The surface that this nanobody covers on bacterial glutaredoxin has two adjoining parts: a helix ending in a positively charged loop, and the exposed edge of a β-sheet. A small hydrophobic patch lies between them. All structures and effects on binding described here are computed, and none has been measured.

The target sequence is: MSTQTPEITIYSTAVCPYCVAAKNFLKSKGRTWNEVRIDLDPAEREKMMALTRRTSVPQIFVGEVHVGGYDDMMALHRAGKLEPLFAGQGA

The starting nanobody is: QVQLQESGGGLVQAGGSLRLSCAASGSISSDDAMGWYRQAPGKQREFVAISRDEKTYSAGSVKGRFTISRDNAKNTVYLQMNSLEPEDTAVYYCNVFIEHRLYWGQGTQVTVSA

Predicted complex (target, then binder):
Amino acid sequence: MSTQTPEITIYSTAVCPYCVAAKNFLKSKGRTWNEVRIDLDPAEREKMMALTRRTSVPQIFVGEVHVGGYDDMMALHRAGKLEPLFAGQGA
Amino acid sequence: QVQLQESGGGLVQAGGSLRLSCAASGSISSDDAMGWYRQAPGKQREFVAISRDEKTYSAGSVKGRFTISRDNAKNTVYLQMNSLEPEDTAVYYCNVFIEHRLYWGQGTQVTVSA
Repeated sequence: MSTQTPEITIYSTAVCPYCVAAKNFLKSKGRTWNEVRIDLDPAEREKMMALTRRTSVPQIFVGEVHVGGYDDMMALHRAGKLEPLFAGQGA
Repeated sequence: QVQLQESGGGLVQAGGSLRLSCAASGSISSDDAMGWYRQAPGKQREFVAISRDEKTYSAGSVKGRFTISRDNAKNTVYLQMNSLEPEDTAVYYCNVFIEHRLYWGQGTQVTVSA
């Protein structure tokens, strides 16, 4: 049985430059994601806001961990902390 | 580490009601989100309801029929399920969101017969 890397979830909207930037970054690292369109599902918007206390997209989860938005993800990347999280080594 | 234990699942006829409970170990603040999700066979896990800061939100498919509530003194969240339909059949999971991390229970089966 193969060991599975954590799934990535992105909360997004149709028109969202930082969502595009986040997706392009993930593609460049060979990663895929599950996308939650909060502009298409009001209950998902309410859930995102309740979970994260944020009203903006993108909001990125790696497995069970909330990374934050695009800037938060890039900060982890610059610190060398994003790759262990992608590999399932994060808390 | 937080541990969650769901209870209250079972078999119920369509139109009936069921109340789920989920007790959390450790201290849970009223500003930590607690919620319910469900997963039917062969489908993705689906949001049902969430409670945080004395506010609640529910998925459209269950709005008006399901009510989430919580007792912070007991670290317990509840899901009152009314007017149940066969399509509500699923394993129901509670979760809590603490310090940027989700924790999940093992789930409780709800089966709604026609």

Residues are numbered sequentially along each chain, without an antibody numbering scheme. At the outset, the binder's CDR2 and framework lie against the target helix at Ala43, Glu46, Lys47, Ala50 and Leu51. Binder residues Asp31, Arg52 and Asp53 gather around the target's Arg53. CDR3 forms backbone hydrogen bonds with the target's Glu64 and His66 and covers its Leu51 and Phe61. Each step mutates the parent sequence, meaning the best design so far, and is judged against it.

The first step changes tyrosine 57 to lysine and leucine 102 to lysine, and the variant ranks far lower. In the parent, Tyr57 rests on the target's Glu46 and Ala50, while Leu102 lies against its Phe61 and Glu64. Both lysines might seem well placed near glutamates, but no reliable complex is predicted. Putting charges on surfaces used for packing may be the cost, though the two effects cannot be separated.

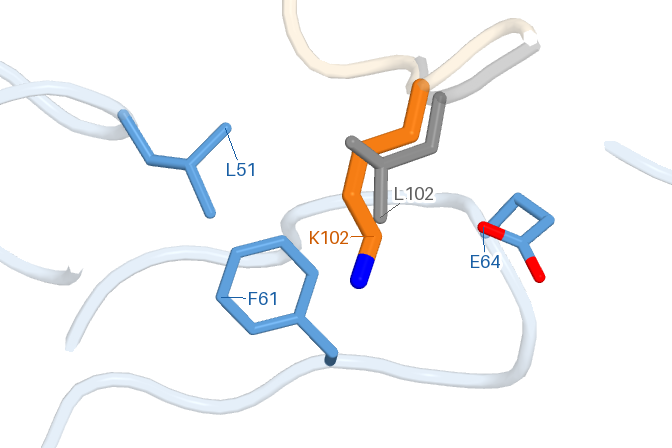
Leucine 102 to lysine near the target's Leu51, Phe61 and Glu64, with the old side chain in gray, the new one in orange and target residues in blue. In every panel, a dashed line is a polar contact in that particular model; a bond that most other predictions lack is treated as absent in the text.

Next, tyrosine 57 to phenylalanine is paired with arginine 101 to glycine. The predicted effect is strongly negative, and the binder's placement becomes uncertain. Phenylalanine removes only a hydroxyl from the ring beside the target helix. Glycine removes the whole side chain that lay against the target's Glu64 and makes CDR3 more flexible. That is the more drastic change chemically, but neither is tested alone.

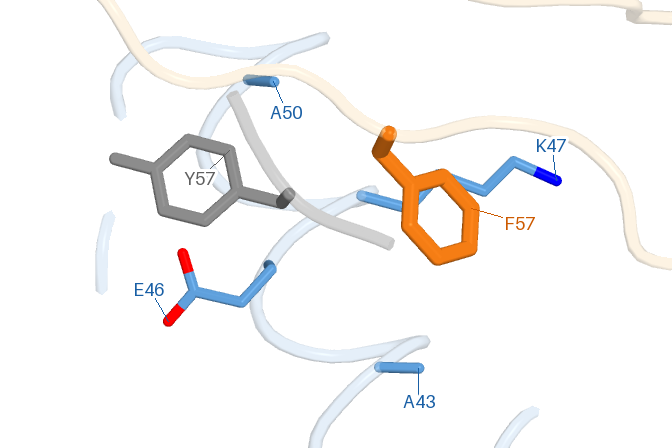
Tyrosine 57 to phenylalanine beside the target's Ala43, Glu46, Lys47 and Ala50.

Changing aspartate 31 to glutamate and arginine 52 to lysine gives a design that is far inferior by the score. Asp31 had a salt bridge to the target's Arg53, and Arg52 lay against that same arginine while hydrogen bonding to the backbone of Ala50 and Leu51. Both mutations conserve charge, yet no dependable binding mode emerges, which suggests that reach and shape matter here.

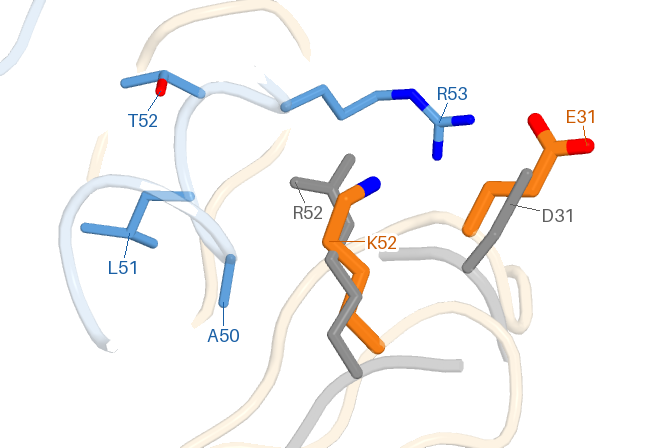
Arginine 52 to lysine and aspartate 31 to glutamate, with the target's Ala50, Leu51, Thr52 and Arg53.

Tyrosine 57 to proline, made alone, is predicted to strengthen binding. Tyrosine touched the target's Glu46 and Ala50, whereas proline in this model touches only Glu46, so added contact does not explain the gain. Proline restricts the backbone and may help hold the end of CDR2 in a suitable shape. Pro57 joins the parent sequence.

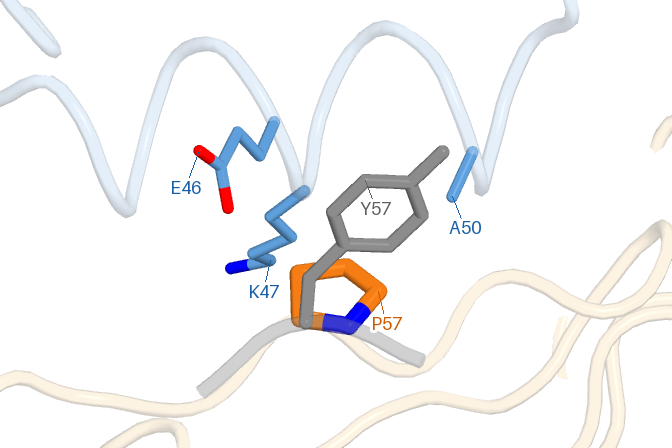
Tyrosine 57 to proline beside the target's Glu46, Lys47 and Ala50.

The following step combines phenylalanine 97 to isoleucine with arginine 101 to tryptophan, and it ranks much lower. Phe97 spans the target's Leu51, Phe61 and His66, a reach that the shorter, branched isoleucine may lack. Arg101 lies along the target's Glu64 and, in this parent, hydrogen bonds to the backbone of Gly90. The variant cannot be placed with confidence, and either loss could be responsible.

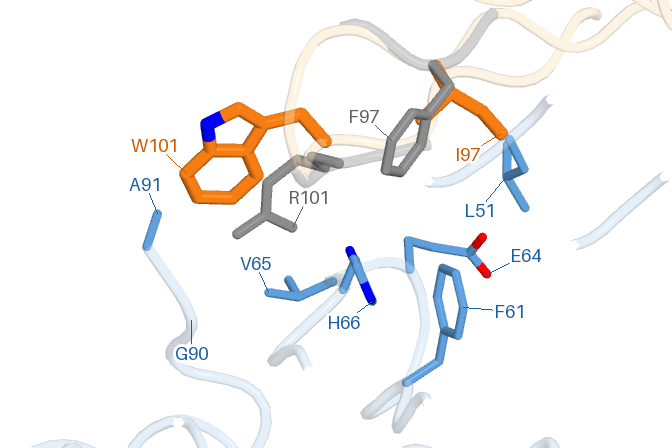
Phenylalanine 97 to isoleucine and arginine 101 to tryptophan, overlaid on the parent's pose, with the target's Leu51, Phe61, Glu64, Val65, His66, Gly90 and Ala91.

With histidine 100 to asparagine and leucine 102 to phenylalanine, the predicted effect is positive. Asn100 keeps the backbone pairing with the target's His66, adds another hydrogen bond to it and fits against it. Leu102 touched only Glu64 in this parent, but Phe102 also reaches the target's Leu51 and Phe61. Elsewhere, binder Ile50 gains contact with Lys47, and binder Arg101 with Val65. A closer fit along the sheet edge and better cover of the hydrophobic patch may both contribute, and both mutations are carried forward.

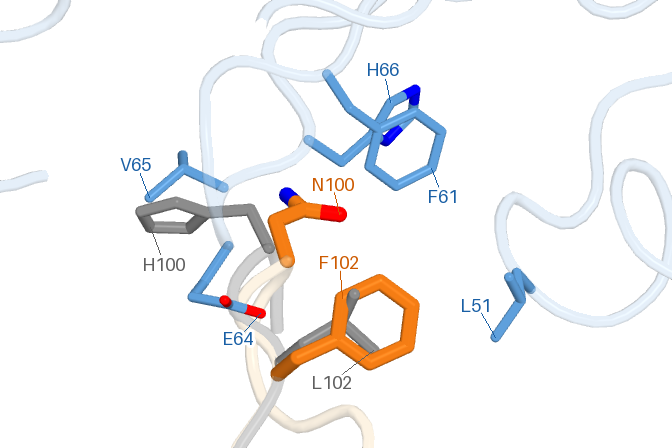
Leucine 102 to phenylalanine and histidine 100 to asparagine, with the target's Leu51, Phe61, Glu64, Val65 and His66.

Isoleucine 50 to leucine, together with phenylalanine 102 to methionine, is superior by the score. Leu50 stays on the target's Leu51 and exchanges a contact with Lys47 for one with Ala50. Met102 gives up Phe61 but retains Leu51 and the backbone pairing with Glu64. Binder Arg52 also loses its hydrogen bond to Ala50, so the contacts offer no clear reason for the gain. The new nonpolar side chains may simply settle more comfortably around Leu51. Both enter the parent sequence.

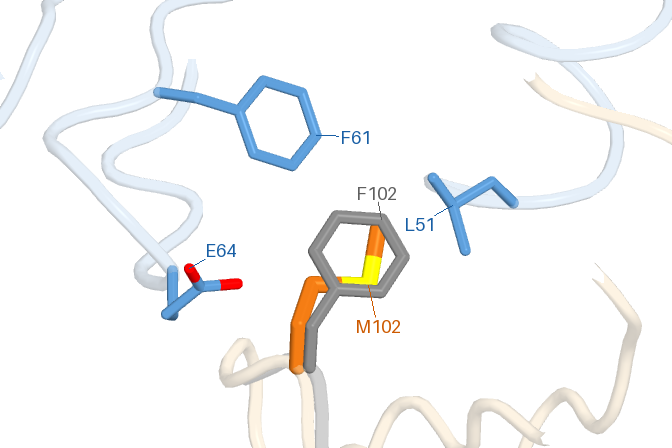
Phenylalanine 102 to methionine beside the target's Leu51, Phe61 and Glu64.

Methionine 102 to glutamine is predicted to weaken binding. Glutamine keeps both the backbone pairing and the side-chain contact with the target's Glu64 but no longer reaches Leu51, and binder Phe97 loses touch with Phe61. Since methionine and glutamine are similar in length, the likely problem is a polar amide at the rim of a hydrophobic patch. Met102 stays.

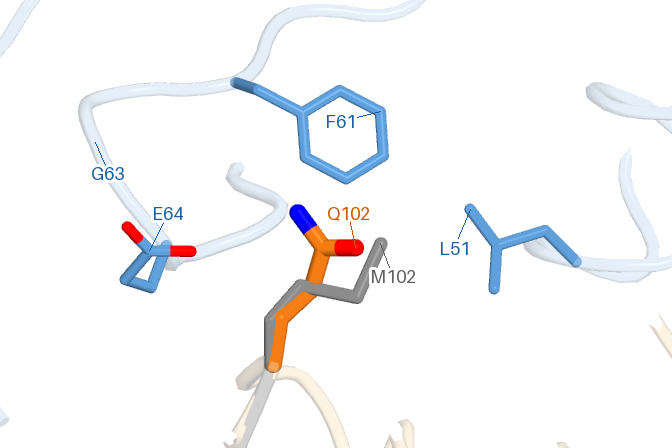
Methionine 102 to glutamine with the target's Leu51, Phe61, Gly63 and Glu64.

When phenylalanine 97 to methionine accompanies methionine 102 to arginine, the design ranks far lower. Met97 touches the same target residues as the ring it replaces. Arg102 gains a salt bridge to the target's Glu64, a hydrogen bond to the backbone of Gly63 and contact with Phe61, but leaves Leu51. The new polar bonds may not repay the cost of stripping water from a charged group, or methionine may fill position 97 less well. A longer list of contacts does not guarantee a better prediction.

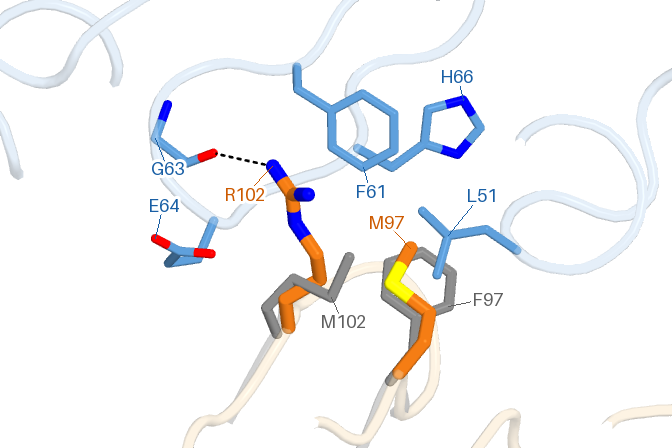
Methionine 102 to arginine and phenylalanine 97 to methionine, with the target's Leu51, Phe61, Gly63, Glu64 and His66.

Proline 57 to alanine plus arginine 101 to leucine has a large negative predicted effect. In the current parent, Pro57 nestles against the target's Glu46, Lys47 and Ala50, while Arg101 runs along its Glu64, Val65 and Ala91 and bonds to the Gly90 backbone. Alanine lacks proline's rigidity, and the leucine side chain cannot donate a hydrogen bond. With no trustworthy model of the complex, their shares of the loss are unknown.

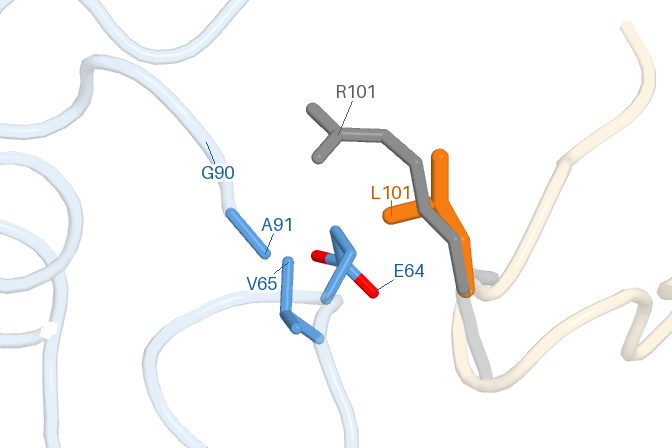
Arginine 101 to leucine near the target's Glu64, Val65, Gly90 and Ala91.

Arginine 52 to tryptophan is far inferior by the score and yields no convincing complex. The parent's Arg52 hydrogen bonds to the target's Leu51 backbone and lies against Arg53 despite their like charges. Tryptophan removes that repulsion and could in principle stack on an arginine, but its rigid bulk probably cannot reproduce the bond at the end of the helix.

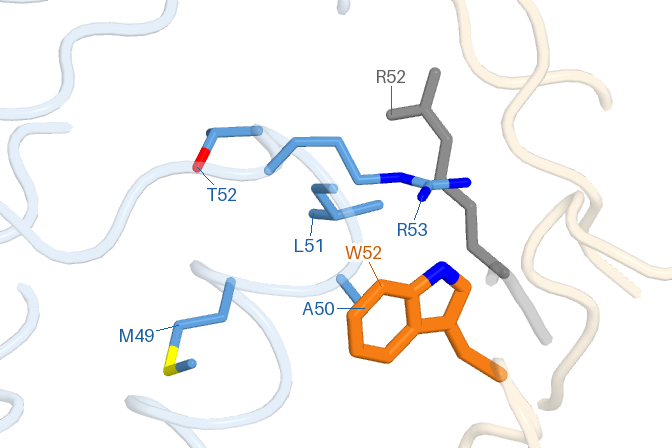
Arginine 52 to tryptophan beside the target's Met49, Ala50, Leu51, Thr52 and Arg53.

A smaller ring is introduced by arginine 52 to histidine, which also ranks much lower. Again the binder has no well-defined position. Histidine can donate a hydrogen bond but may be too short to reach the target's Leu51 backbone, so excess bulk is unlikely to be the only difficulty at this site.

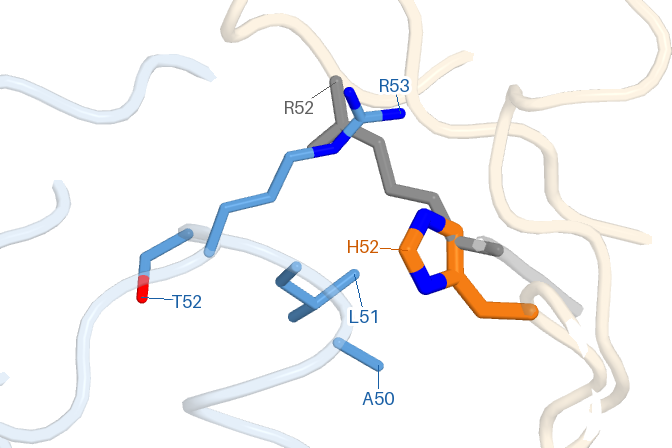
Arginine 52 to histidine with the target's Ala50, Leu51, Thr52 and Arg53.

Aspartate 31 to asparagine leaves predicted binding essentially unchanged. In this parent, Asp31 meets the target's Arg53 through its own backbone, without the salt bridge of the starting design, and asparagine preserves that hydrogen bond. The negative charge therefore appears dispensable. With nothing gained, the parent keeps Asp31.

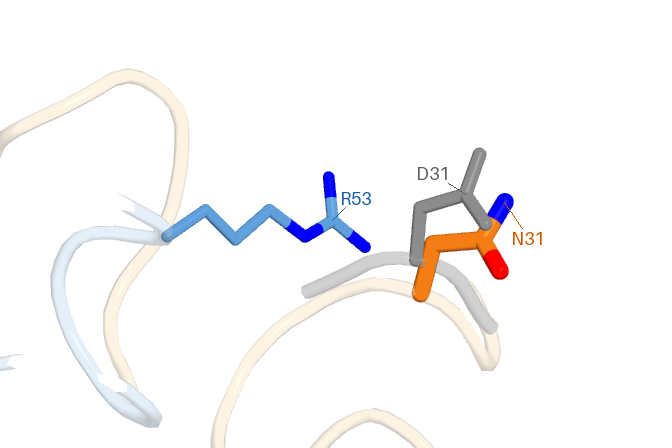
Aspartate 31 to asparagine next to the target's Arg53.

For arginine 52 to glutamine, the predicted effect is strongly negative, and the docking is unreliable. Glutamine is flexible, neutral and able to donate hydrogen bonds, but it is shorter and lacks the flat guanidinium group. That group may be what lets Arg52 both reach the target's Leu51 backbone and lie against Arg53. A carbonyl at the end of a helix is also a favorable partner for a positive charge.

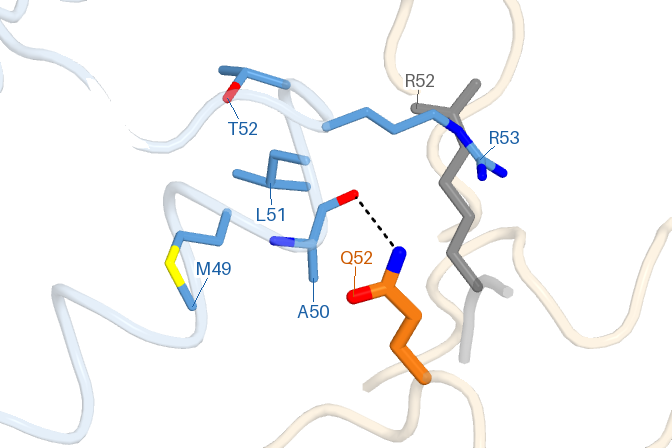
Arginine 52 to glutamine beside the target's Met49, Ala50, Leu51, Thr52 and Arg53.

Aspartate 31 to threonine with phenylalanine 97 to serine is predicted to weaken binding greatly. Thr31 retains the backbone hydrogen bond to the target's Arg53. Ser97, however, only grazes Leu51 and loses Phe61 and His66, while binder Arg101 comes away from Glu64 and Val65. The contacts point toward an uncovered hydrophobic patch, although the serine is not tested separately.

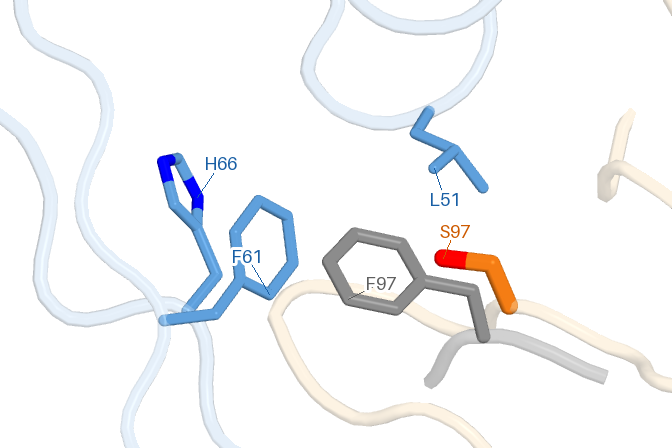
Phenylalanine 97 to serine with the target's Leu51, Phe61 and His66.

Another step changes aspartate 31 to glutamine and arginine 101 to tryptophan, and the result ranks far lower. Gln31 maintains the backbone bond to the target's Arg53. Trp101 lies against the target's Val65, Gly90 and Ala91, but loses the Glu64 contact and the hydrogen bond to Gly90. This suggests that a large ring does not replace arginine's polar interactions, though Gln31 may contribute too.

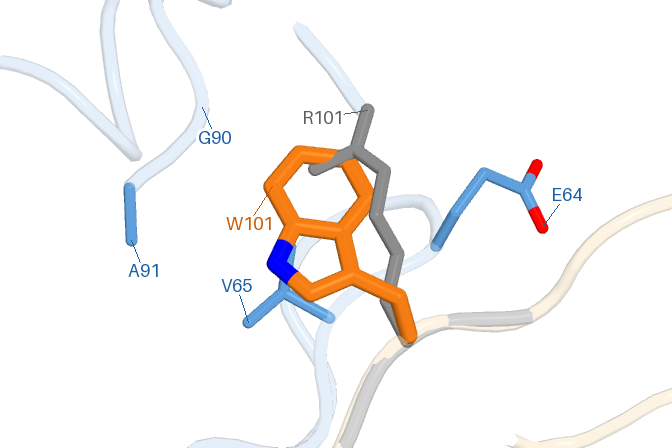
Arginine 101 to tryptophan near the target's Glu64, Val65, Gly90 and Ala91.

The pairing of aspartate 31 to serine and arginine 52 to lysine is much inferior by the score. Ser31 makes only slight contact with the target's Arg53. Lys52 bonds to the backbone of Ala50 instead of Leu51 and remains near the positive charge of Arg53 without resting against it. Binder Pro57 also loses contact with Lys47 and Ala50, suggesting that CDR2 has shifted along the helix.

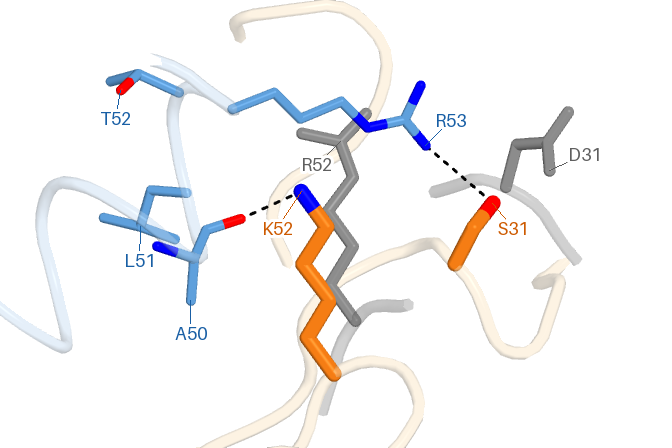
Arginine 52 to lysine and aspartate 31 to serine, with the target's Ala50, Leu51, Thr52 and Arg53.

Combining arginine 52 to glutamine with arginine 101 to histidine ranks far lower and leaves the complex unresolved. The mutations replace the side chains that bonded to the target's backbone at Leu51 and Gly90. Gln52 alone already has a large negative predicted effect, so little can be learned about His101.

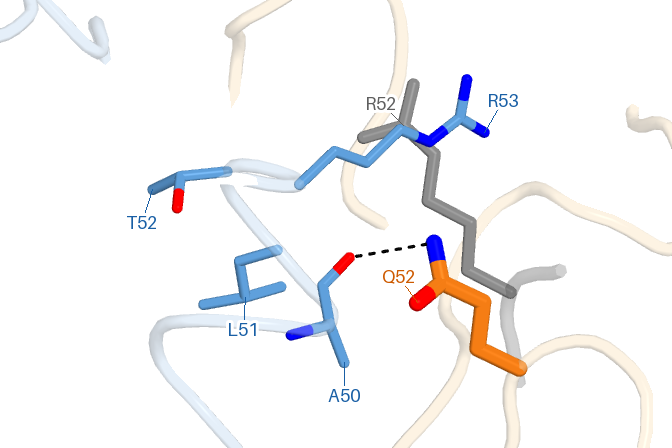
Arginine 52 to glutamine with the target's Ala50, Leu51, Thr52 and Arg53.

The best design overall carries isoleucine 50 to leucine, tyrosine 57 to proline, histidine 100 to asparagine and leucine 102 to methionine. It ranks far higher than the starting nanobody, and its interface is predicted with confidence.

Its sequence is: QVQLQESGGGLVQAGGSLRLSCAASGSISSDDAMGWYRQAPGKQREFVALSRDEKTPSAGSVKGRFTISRDNAKNTVYLQMNSLEPEDTAVYYCNVFIENRMYWGQGTQVTVSA

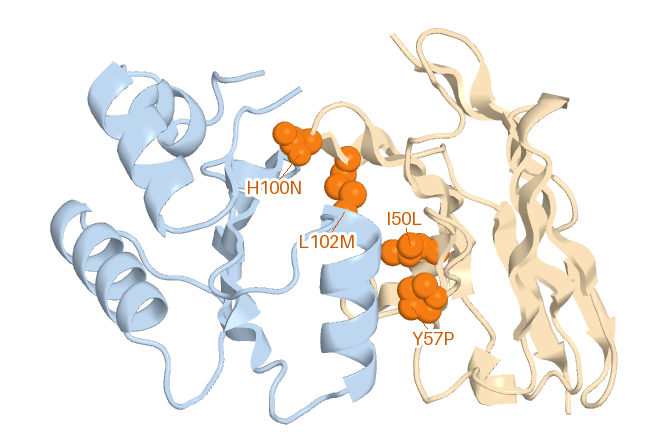
The final complex, with the target in pale blue, the binder in pale orange and side chains that differ from the start as orange spheres.

For this target, the predictions favor a nonpolar cluster around its Leu51, supplied by the binder's Leu50, an aromatic Phe97 that also reaches Phe61 and His66, and a hydrophobic residue such as methionine at 102. They favor a compact proline at binder position 57 against the helix, and CDR3 backbone pairing with the target's Glu64 and His66, with asparagine suiting position 100.

Arginine at binder position 52 is the clearest predicted requirement, despite the like charge of the target's Arg53, which forms a salt bridge with binder Asp53. Arg101 also looks worth keeping, although it is only ever replaced alongside another mutation. Position 31 works through its backbone and accepts asparagine. The predictions argue against replacing either arginine, shrinking Phe97, or putting a polar or charged side chain at 102, even when it offers a salt bridge.